# Recognition of a Strand Edge and Its Flanking Helix in an EthD Family Reductase

An arginine projected from a helix of the target, an EthD family reductase, offering both a positive charge and a long aliphatic stem. Beyond it, a short loop led into a strand lined with hydrophobic residues. A 94-residue minibinder was modelled against this site.

Target sequence: MVRLIALYSQPDDPAAFDSHYRDVHAPIVRPYPNLRGVRLTKADGLGGRPAPFYLLAEMSFDSRADLDEALASDPGRESGRDLRSFAQAGVLLFVADDDAALDA

Starting binder sequence: FTERLARAVEERLEEWLRSNGYLAARVLIEYENDPDDPTRATVYATIDLGGAILSQGAPAALDGSGLNPDDSDDTSPVAVIRREFLALLRDLLS

The two are predicted to dock like this:
Amino acid sequence: MVRLIALYSQPDDPAAFDSHYRDVHAPIVRPYPNLRGVRLTKADGLGGRPAPFYLLAEMSFDSRADLDEALASDPGRESGRDLRSFAQAGVLLFVADDDAALDA
Amino acid sequence: FTERLARAVEERLEEWLRSNGYLAARVLIEYENDPDDPTRATVYATIDLGGAILSQGAPAALDGSGLNPDDSDDTSPVAVIRREFLALLRDLLS
């Protein structure tokens, strides 16, 4: 299992961010081919301060190839373009690979 | 905002990233001029850091005014890169 990770920076307008994500961005992601699941987690800072990131998004796939196919799809490209509409403060994208996990 | 400016931001930000340890960094700058206000644009950066993608945007006045890099002490890579992106935009537009 692999996960596409998106770490969103603190937006200037969190309410607008949340509304756009819910009403526009999530519907674009939902039809990703090969998508196994989505987990969306708000970050909170230590000591009552804002965290360095606002939202952690995890999109799960069976393999790296399945993830790559989803990103190359029309929904994948549309979601990439949609980032401009609500994630101007920034979003960092990378892959977490469960097959390369540390045994602890 | 123009293609010449976009290429200039790409070159300067890639050079800065390489000098800061991102040896394989590539930067793509795209922009949308405001159709209703010829003095404004929104500039978008897609930054390949070598295995991770950072996407950012900056609404900008074309005279560089209002582009104020955050002077907080946040040393996280994302915050540092954003400060440099905004500083380069301001310098090139002013």

That arginine, target Arg84, formed a salt bridge with binder Glu30 and rested against binder Tyr44. The binder's third strand ran along the target, with backbone hydrogen bonds from Ile53, Ser55 and Gly57 to target Leu93, Val91 and Gln88, respectively. From the binder's second helix, Val78 met target Phe53 and Leu92, while Arg82 reached the target loop.

All structures and binding effects described here were computed, and however plausible, none was measured. Each mutant carried substitutions in the binder and was compared with the parent sequence, meaning the best design up to that point.

## The second helix and the paired strand

V80R+L93W outperformed the starting design in silico. Neither binder position, 80 in the second helix or 93 in the terminal loop, had a lasting contact with the target before or after. The contacts therefore did not explain the gain, and neither substitution could be credited alone. Both entered the parent sequence.

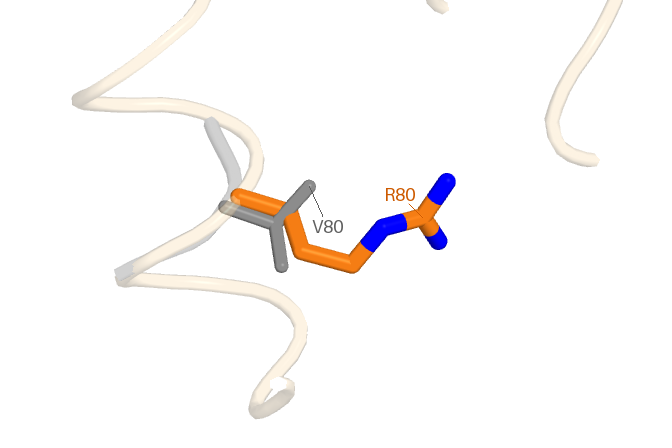
The V80R site, with no target residue near enough to draw; close-ups show the old side chain in gray, the new in orange and target residues in blue. Throughout, dashed lines are the polar contacts of just the one model drawn; only those that persist from model to model count as bonds in the text.

For S55K+R82E, the predicted effect was strongly negative. Ser55 had paired with the backbone of target Val91, while Arg82 had hydrogen-bonded to the backbone of target Gln88 and leaned on Ala89. The mutant could not be placed reliably. A charge beside hydrophobic residues or the loss of a hydrogen-bond donor might each have been responsible.

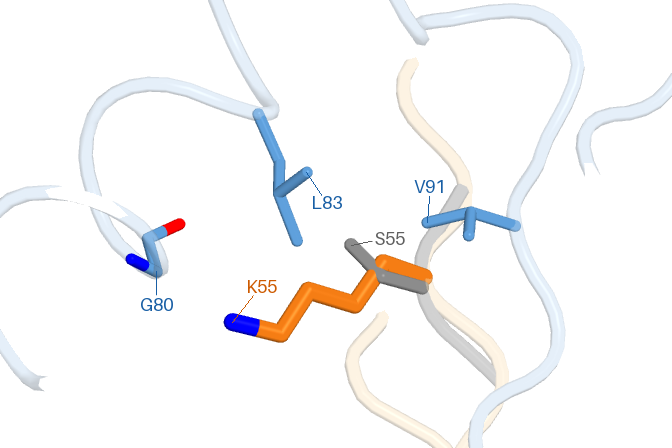
S55K, with the mutant overlaid on the earlier pose, beside target Gly80, Leu83 and Val91.

I53M was about level with the parent sequence by the score and was not retained. Methionine preserved the strand's backbone bond to target Leu93 but lost isoleucine's packing against it, which suggested that this packing was dispensable.

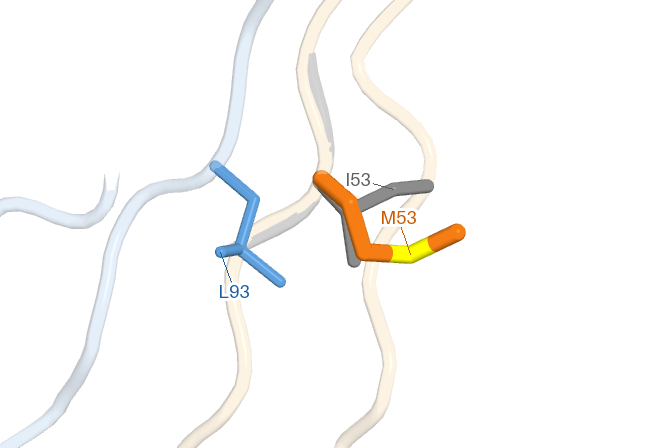
I53M beside target Leu93.

The predicted effect of S55A was neutral, and serine stayed. Alanine made the same backbone bond to target Val91. Because that bond involved only main-chain atoms, the serine hydroxyl appeared to contribute little.

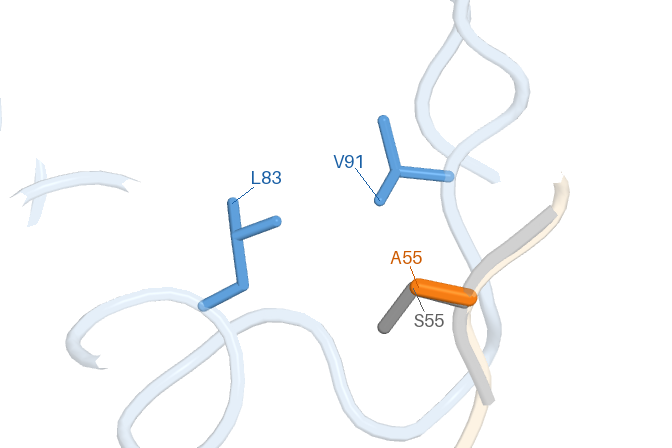
S55A near target Leu83 and Val91.

With L49F+A52I, the modelled interface deteriorated. In the loop preceding the binder's third strand, Leu49 had grazed target Leu92, and Ala52 had brushed target Leu92, Leu93 and Phe94. Phe49 found no stable partner, whereas Ile52 settled against target Phe94 and binder Val78 gained contact with target Leu92. The added packing did not account for the decline; perhaps the loop accommodated the bulkier pair poorly.

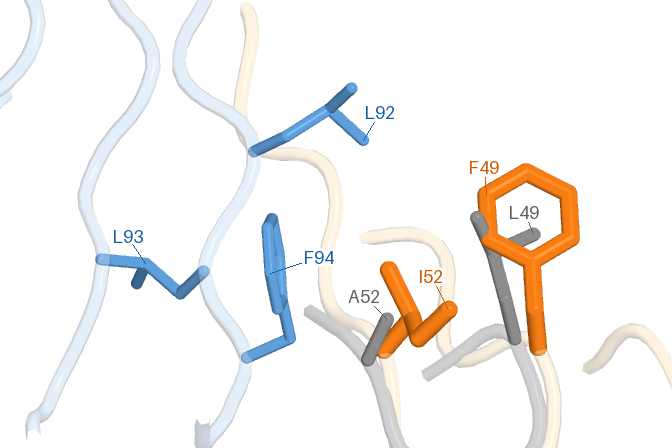
L49F+A52I alongside target Leu92, Leu93 and Phe94.

## Around the target's loop and strand edge

R82I was far inferior by the score. The helical arginine had engaged the backbone of target Gln88 and lain against Ala89, and without it no dependable binding arrangement emerged. The short, branched side chain of isoleucine had neither the same reach nor a hydrogen-bond donor.

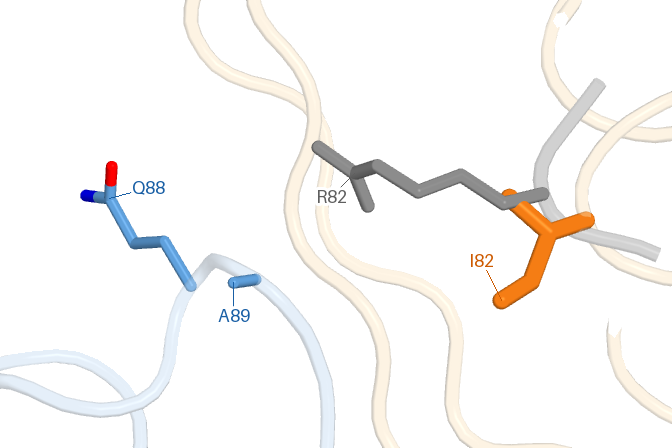
R82I opposite target Gln88 and Ala89.

R82L underperformed severely in silico, again leaving the binder's placement uncertain. Since leucine generally suits helices, poor helix formation was an unlikely common cause. Loss of arginine's polar contact with the target loop better fitted the isoleucine, leucine and earlier glutamate mutants together.

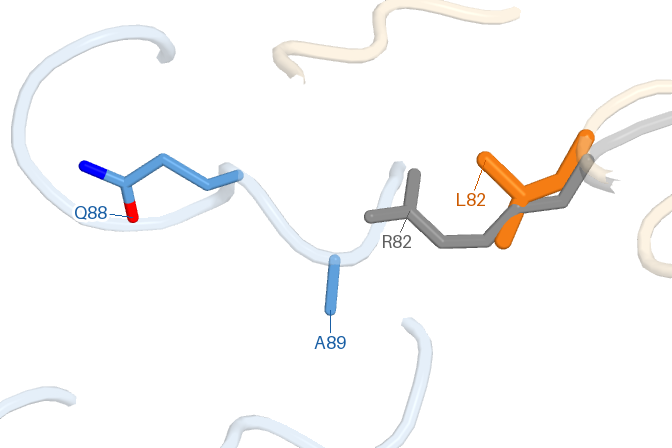
R82L opposite target Gln88 and Ala89.

The modelled interface deteriorated sharply with L54F. Leu54, on the third strand, had nestled against target Leu92, but the phenylalanine mutant yielded no trustworthy complex. Hydrophobicity alone was apparently insufficient, and a rigid ring may not have fitted the space that leucine occupied.

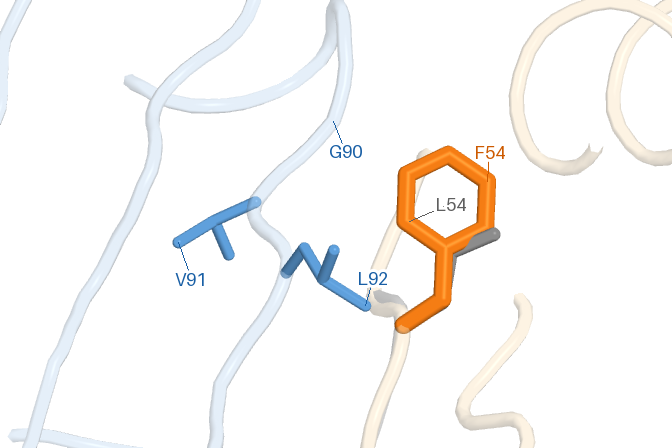
L54F beside target Gly90, Val91 and Leu92.

I53E+G57N had a large negative predicted effect. The original residues had held opposite ends of the paired strand, through bonds to target Leu93 and Gln88, and the mutant had no well-defined position on the target. Either a carboxylate beside leucine or a side chain in place of glycine could have disturbed the pairing.

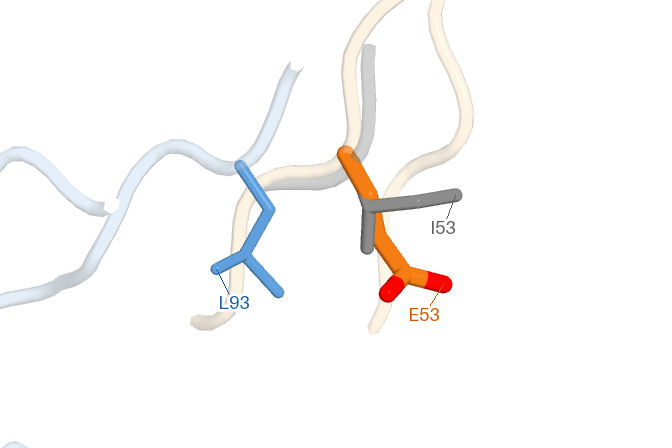
I53E, with the double mutant overlaid on the earlier pose, beside target Leu93.

## The binder's sheet and a connecting loop

E30D made essentially no difference in silico and was not adopted. Aspartate, on the first strand, maintained the salt bridge to target Arg84. The flexible arginine could presumably accommodate an acid shorter by one methylene group.

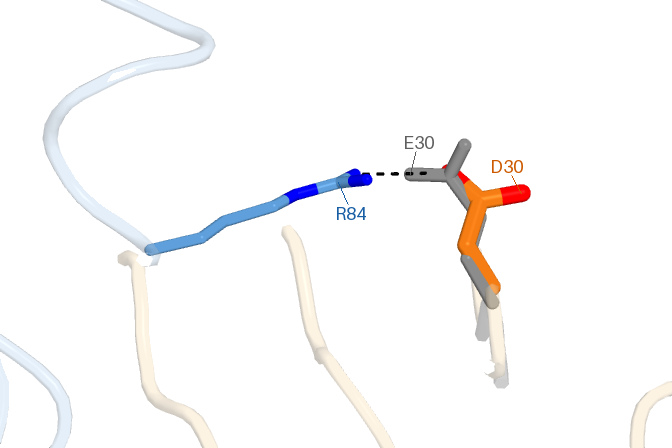
E30D facing target Arg84.

T39R was superior by the score and joined the parent sequence. Neither threonine nor arginine at this binder loop position touched the target consistently, so direct contacts offered no explanation.

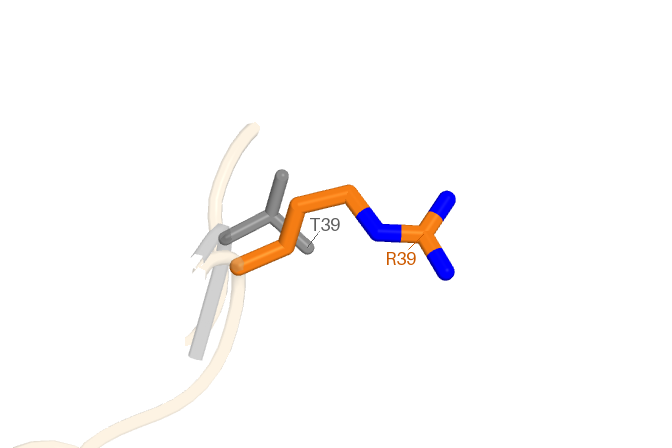
The T39R site, with no target residue within drawing distance.

Made alone, I53E underperformed by a wide margin in silico. Where isoleucine had supplied a backbone bond and packing to target Leu93, glutamate gave no reliable complex. This substitution was thus sufficient for a large loss, and the effect of G57N remained unknown. Given the tolerance of methionine, the likely cost was placing a charge against a nonpolar surface.

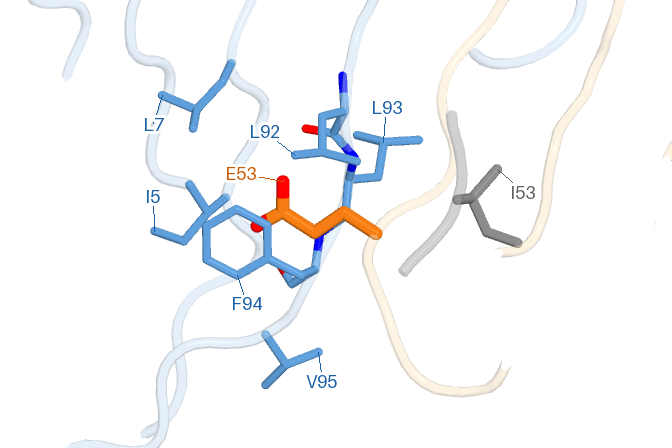
I53E, overlaid on the earlier pose, with target Ile5, Leu7, Leu92, Leu93, Phe94 and Val95.

The predicted effect of E30S was negative. Serine still hydrogen-bonded to target Arg84, but the salt bridge was gone. Set beside the aspartate result, this implied that charge mattered more than exact length at binder position 30.

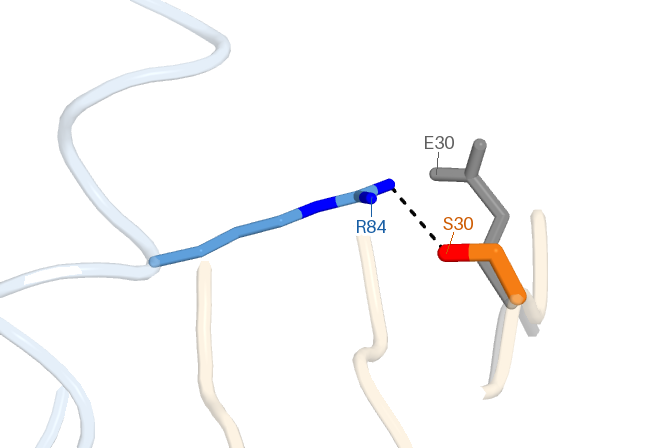
E30S facing target Arg84.

## Between the target's helix and strand

With S55F, the modelled interface improved, and the substitution was carried forward. Phenylalanine kept the backbone bond to target Val91 and added packing against target Leu83, Arg84 and Val91. Contacts from binder Gln56 to target Gly90 and from binder Arg82 to target Ala89 lapsed. The ring probably more than compensated by covering a nonpolar patch beyond the reach of serine or alanine.

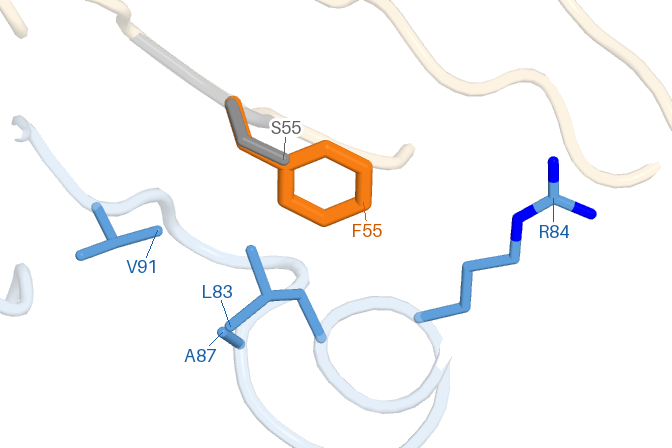
S55F among target Leu83, Arg84, Ala87 and Val91.

F55Y+G57Y proved greatly inferior by the score. Tyr55 retained the backbone bond and the contacts with target Leu83 and Val91, but exchanged Arg84 for Leu93. Tyr57 lay against target Leu83, Arg84, Ala87 and Gln88, without glycine's backbone bond to Gln88. A salt bridge that binder Glu32 made to target Arg84 in the parent sequence also disappeared, as did the packing of binder Ile53 on target Leu93. The two rings may have competed for space, although their effects could not be separated.

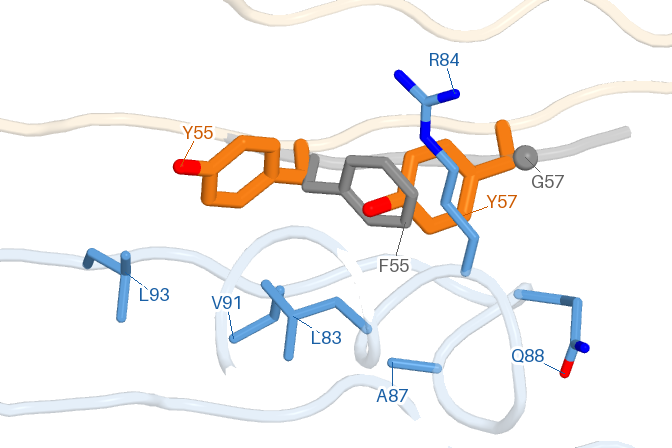
F55Y+G57Y with target Leu83, Arg84, Ala87, Gln88, Val91 and Leu93.

Q56M outperformed the parent sequence in silico and was incorporated into it. Both glutamine and methionine at this third-strand position only skimmed target Gln88 and Gly90, leaving the gain without an evident source in the contacts.

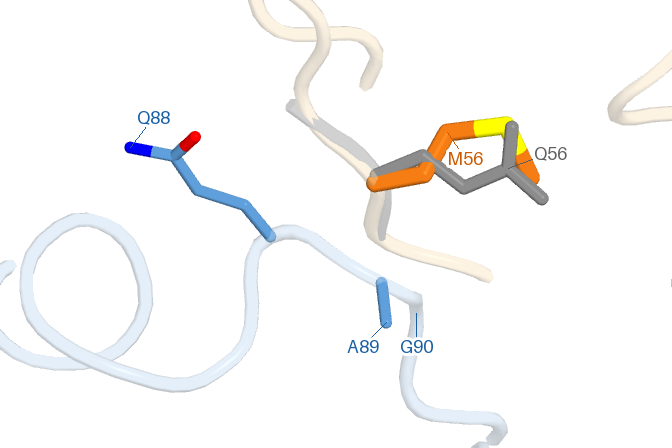
Q56M near target Gln88, Ala89 and Gly90.

I53V was roughly equivalent by the score, so isoleucine remained. Like methionine, valine kept the backbone bond to target Leu93 while giving up the packing. A smaller nonpolar residue well suited to strands seemed adequate here.

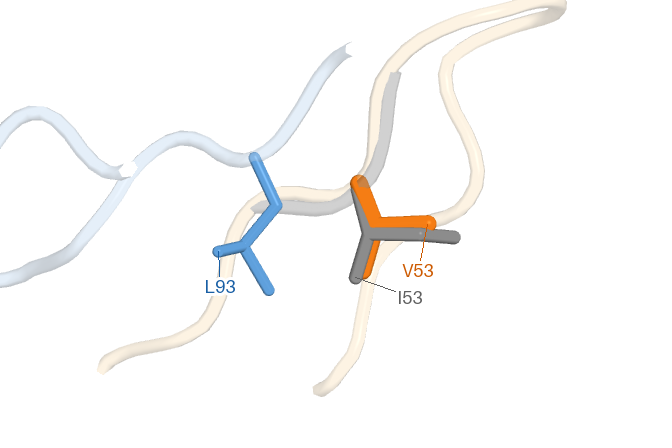
I53V beside target Leu93.

The E30K+I53Y mutant underperformed in silico. Tyr53 preserved both the backbone bond and the packing with target Leu93, whereas Lys30 replaced a salt bridge with a positive charge close to target Arg84. Repulsion was the more obvious explanation, consistent with the other position 30 mutants, but a cost from tyrosine could not be excluded.

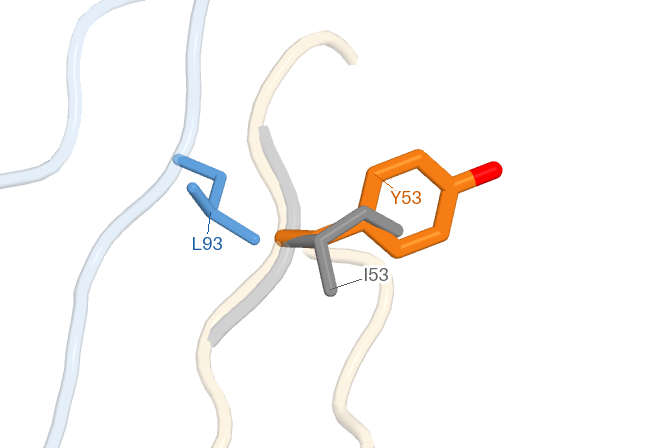
I53Y beside target Leu93.

Y44Q caused the modelled interface to deteriorate. On the second strand, tyrosine had contacted both target Arg84 and Gln88. Glutamine reached only Arg84, and the salt bridge from binder Glu32 to that residue was lost. The broad ring may have helped hold the arginine within reach of its acidic partners.

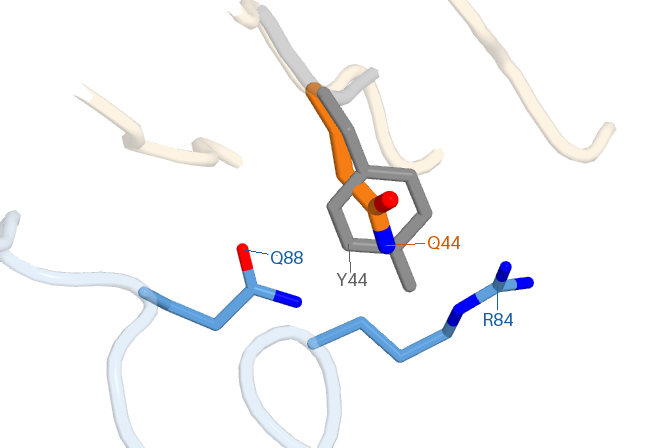
Y44Q with target Arg84 and Gln88.

## The assembled interface

The best design combined T39R+S55F+Q56M+V80R+L93W. It was far superior to the starting design by the score, and its interface was predicted with confidence.

Final binder sequence: FTERLARAVEERLEEWLRSNGYLAARVLIEYENDPDDPRRATVYATIDLGGAILFMGAPAALDGSGLNPDDSDDTSPVARIRREFLALLRDLWS

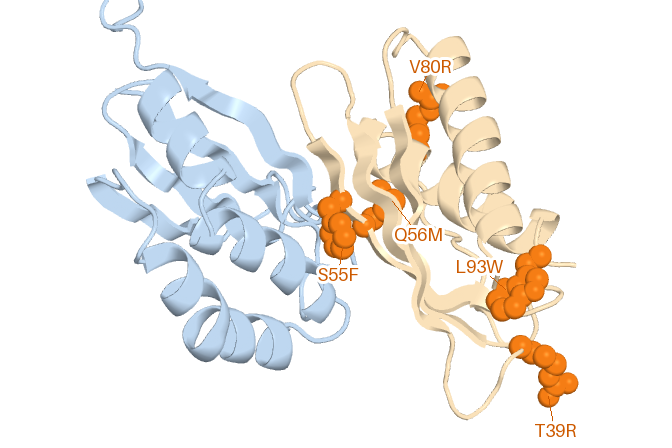
The whole final complex, with the target in pale blue, the binder in pale orange and side chains that differ from the start as orange spheres.

The predictions favored a binder strand whose backbone paired with target Leu93, Val91 and Gln88 through positions 53, 55 and 57. Position 53 accepted nonpolar isoleucine, valine or methionine, and position 54 favored leucine against target Leu92. At 55, phenylalanine did best, spanning the target's helix and strand. Glycine remained at 57, although its replacements were tested only in double mutants.

Around target Arg84, the favored arrangement was an acid at binder position 30, a further salt bridge from Glu32 and the ring of Tyr44. At the target loop, the models preferred binder Arg82, able to donate a hydrogen bond to the backbone of Gln88. They also favored binder Arg39, Met56 and the Arg80 and Trp93 pair, for reasons the contacts did not reveal.

The predictions argued most strongly against glutamate at binder position 53, phenylalanine at 54, aliphatic replacements at 82 and tyrosines at both 55 and 57. Removing the negative charge at 30, replacing the ring at 44 with glutamine, or enlarging 49 and 52 together carried smaller but clear predicted costs.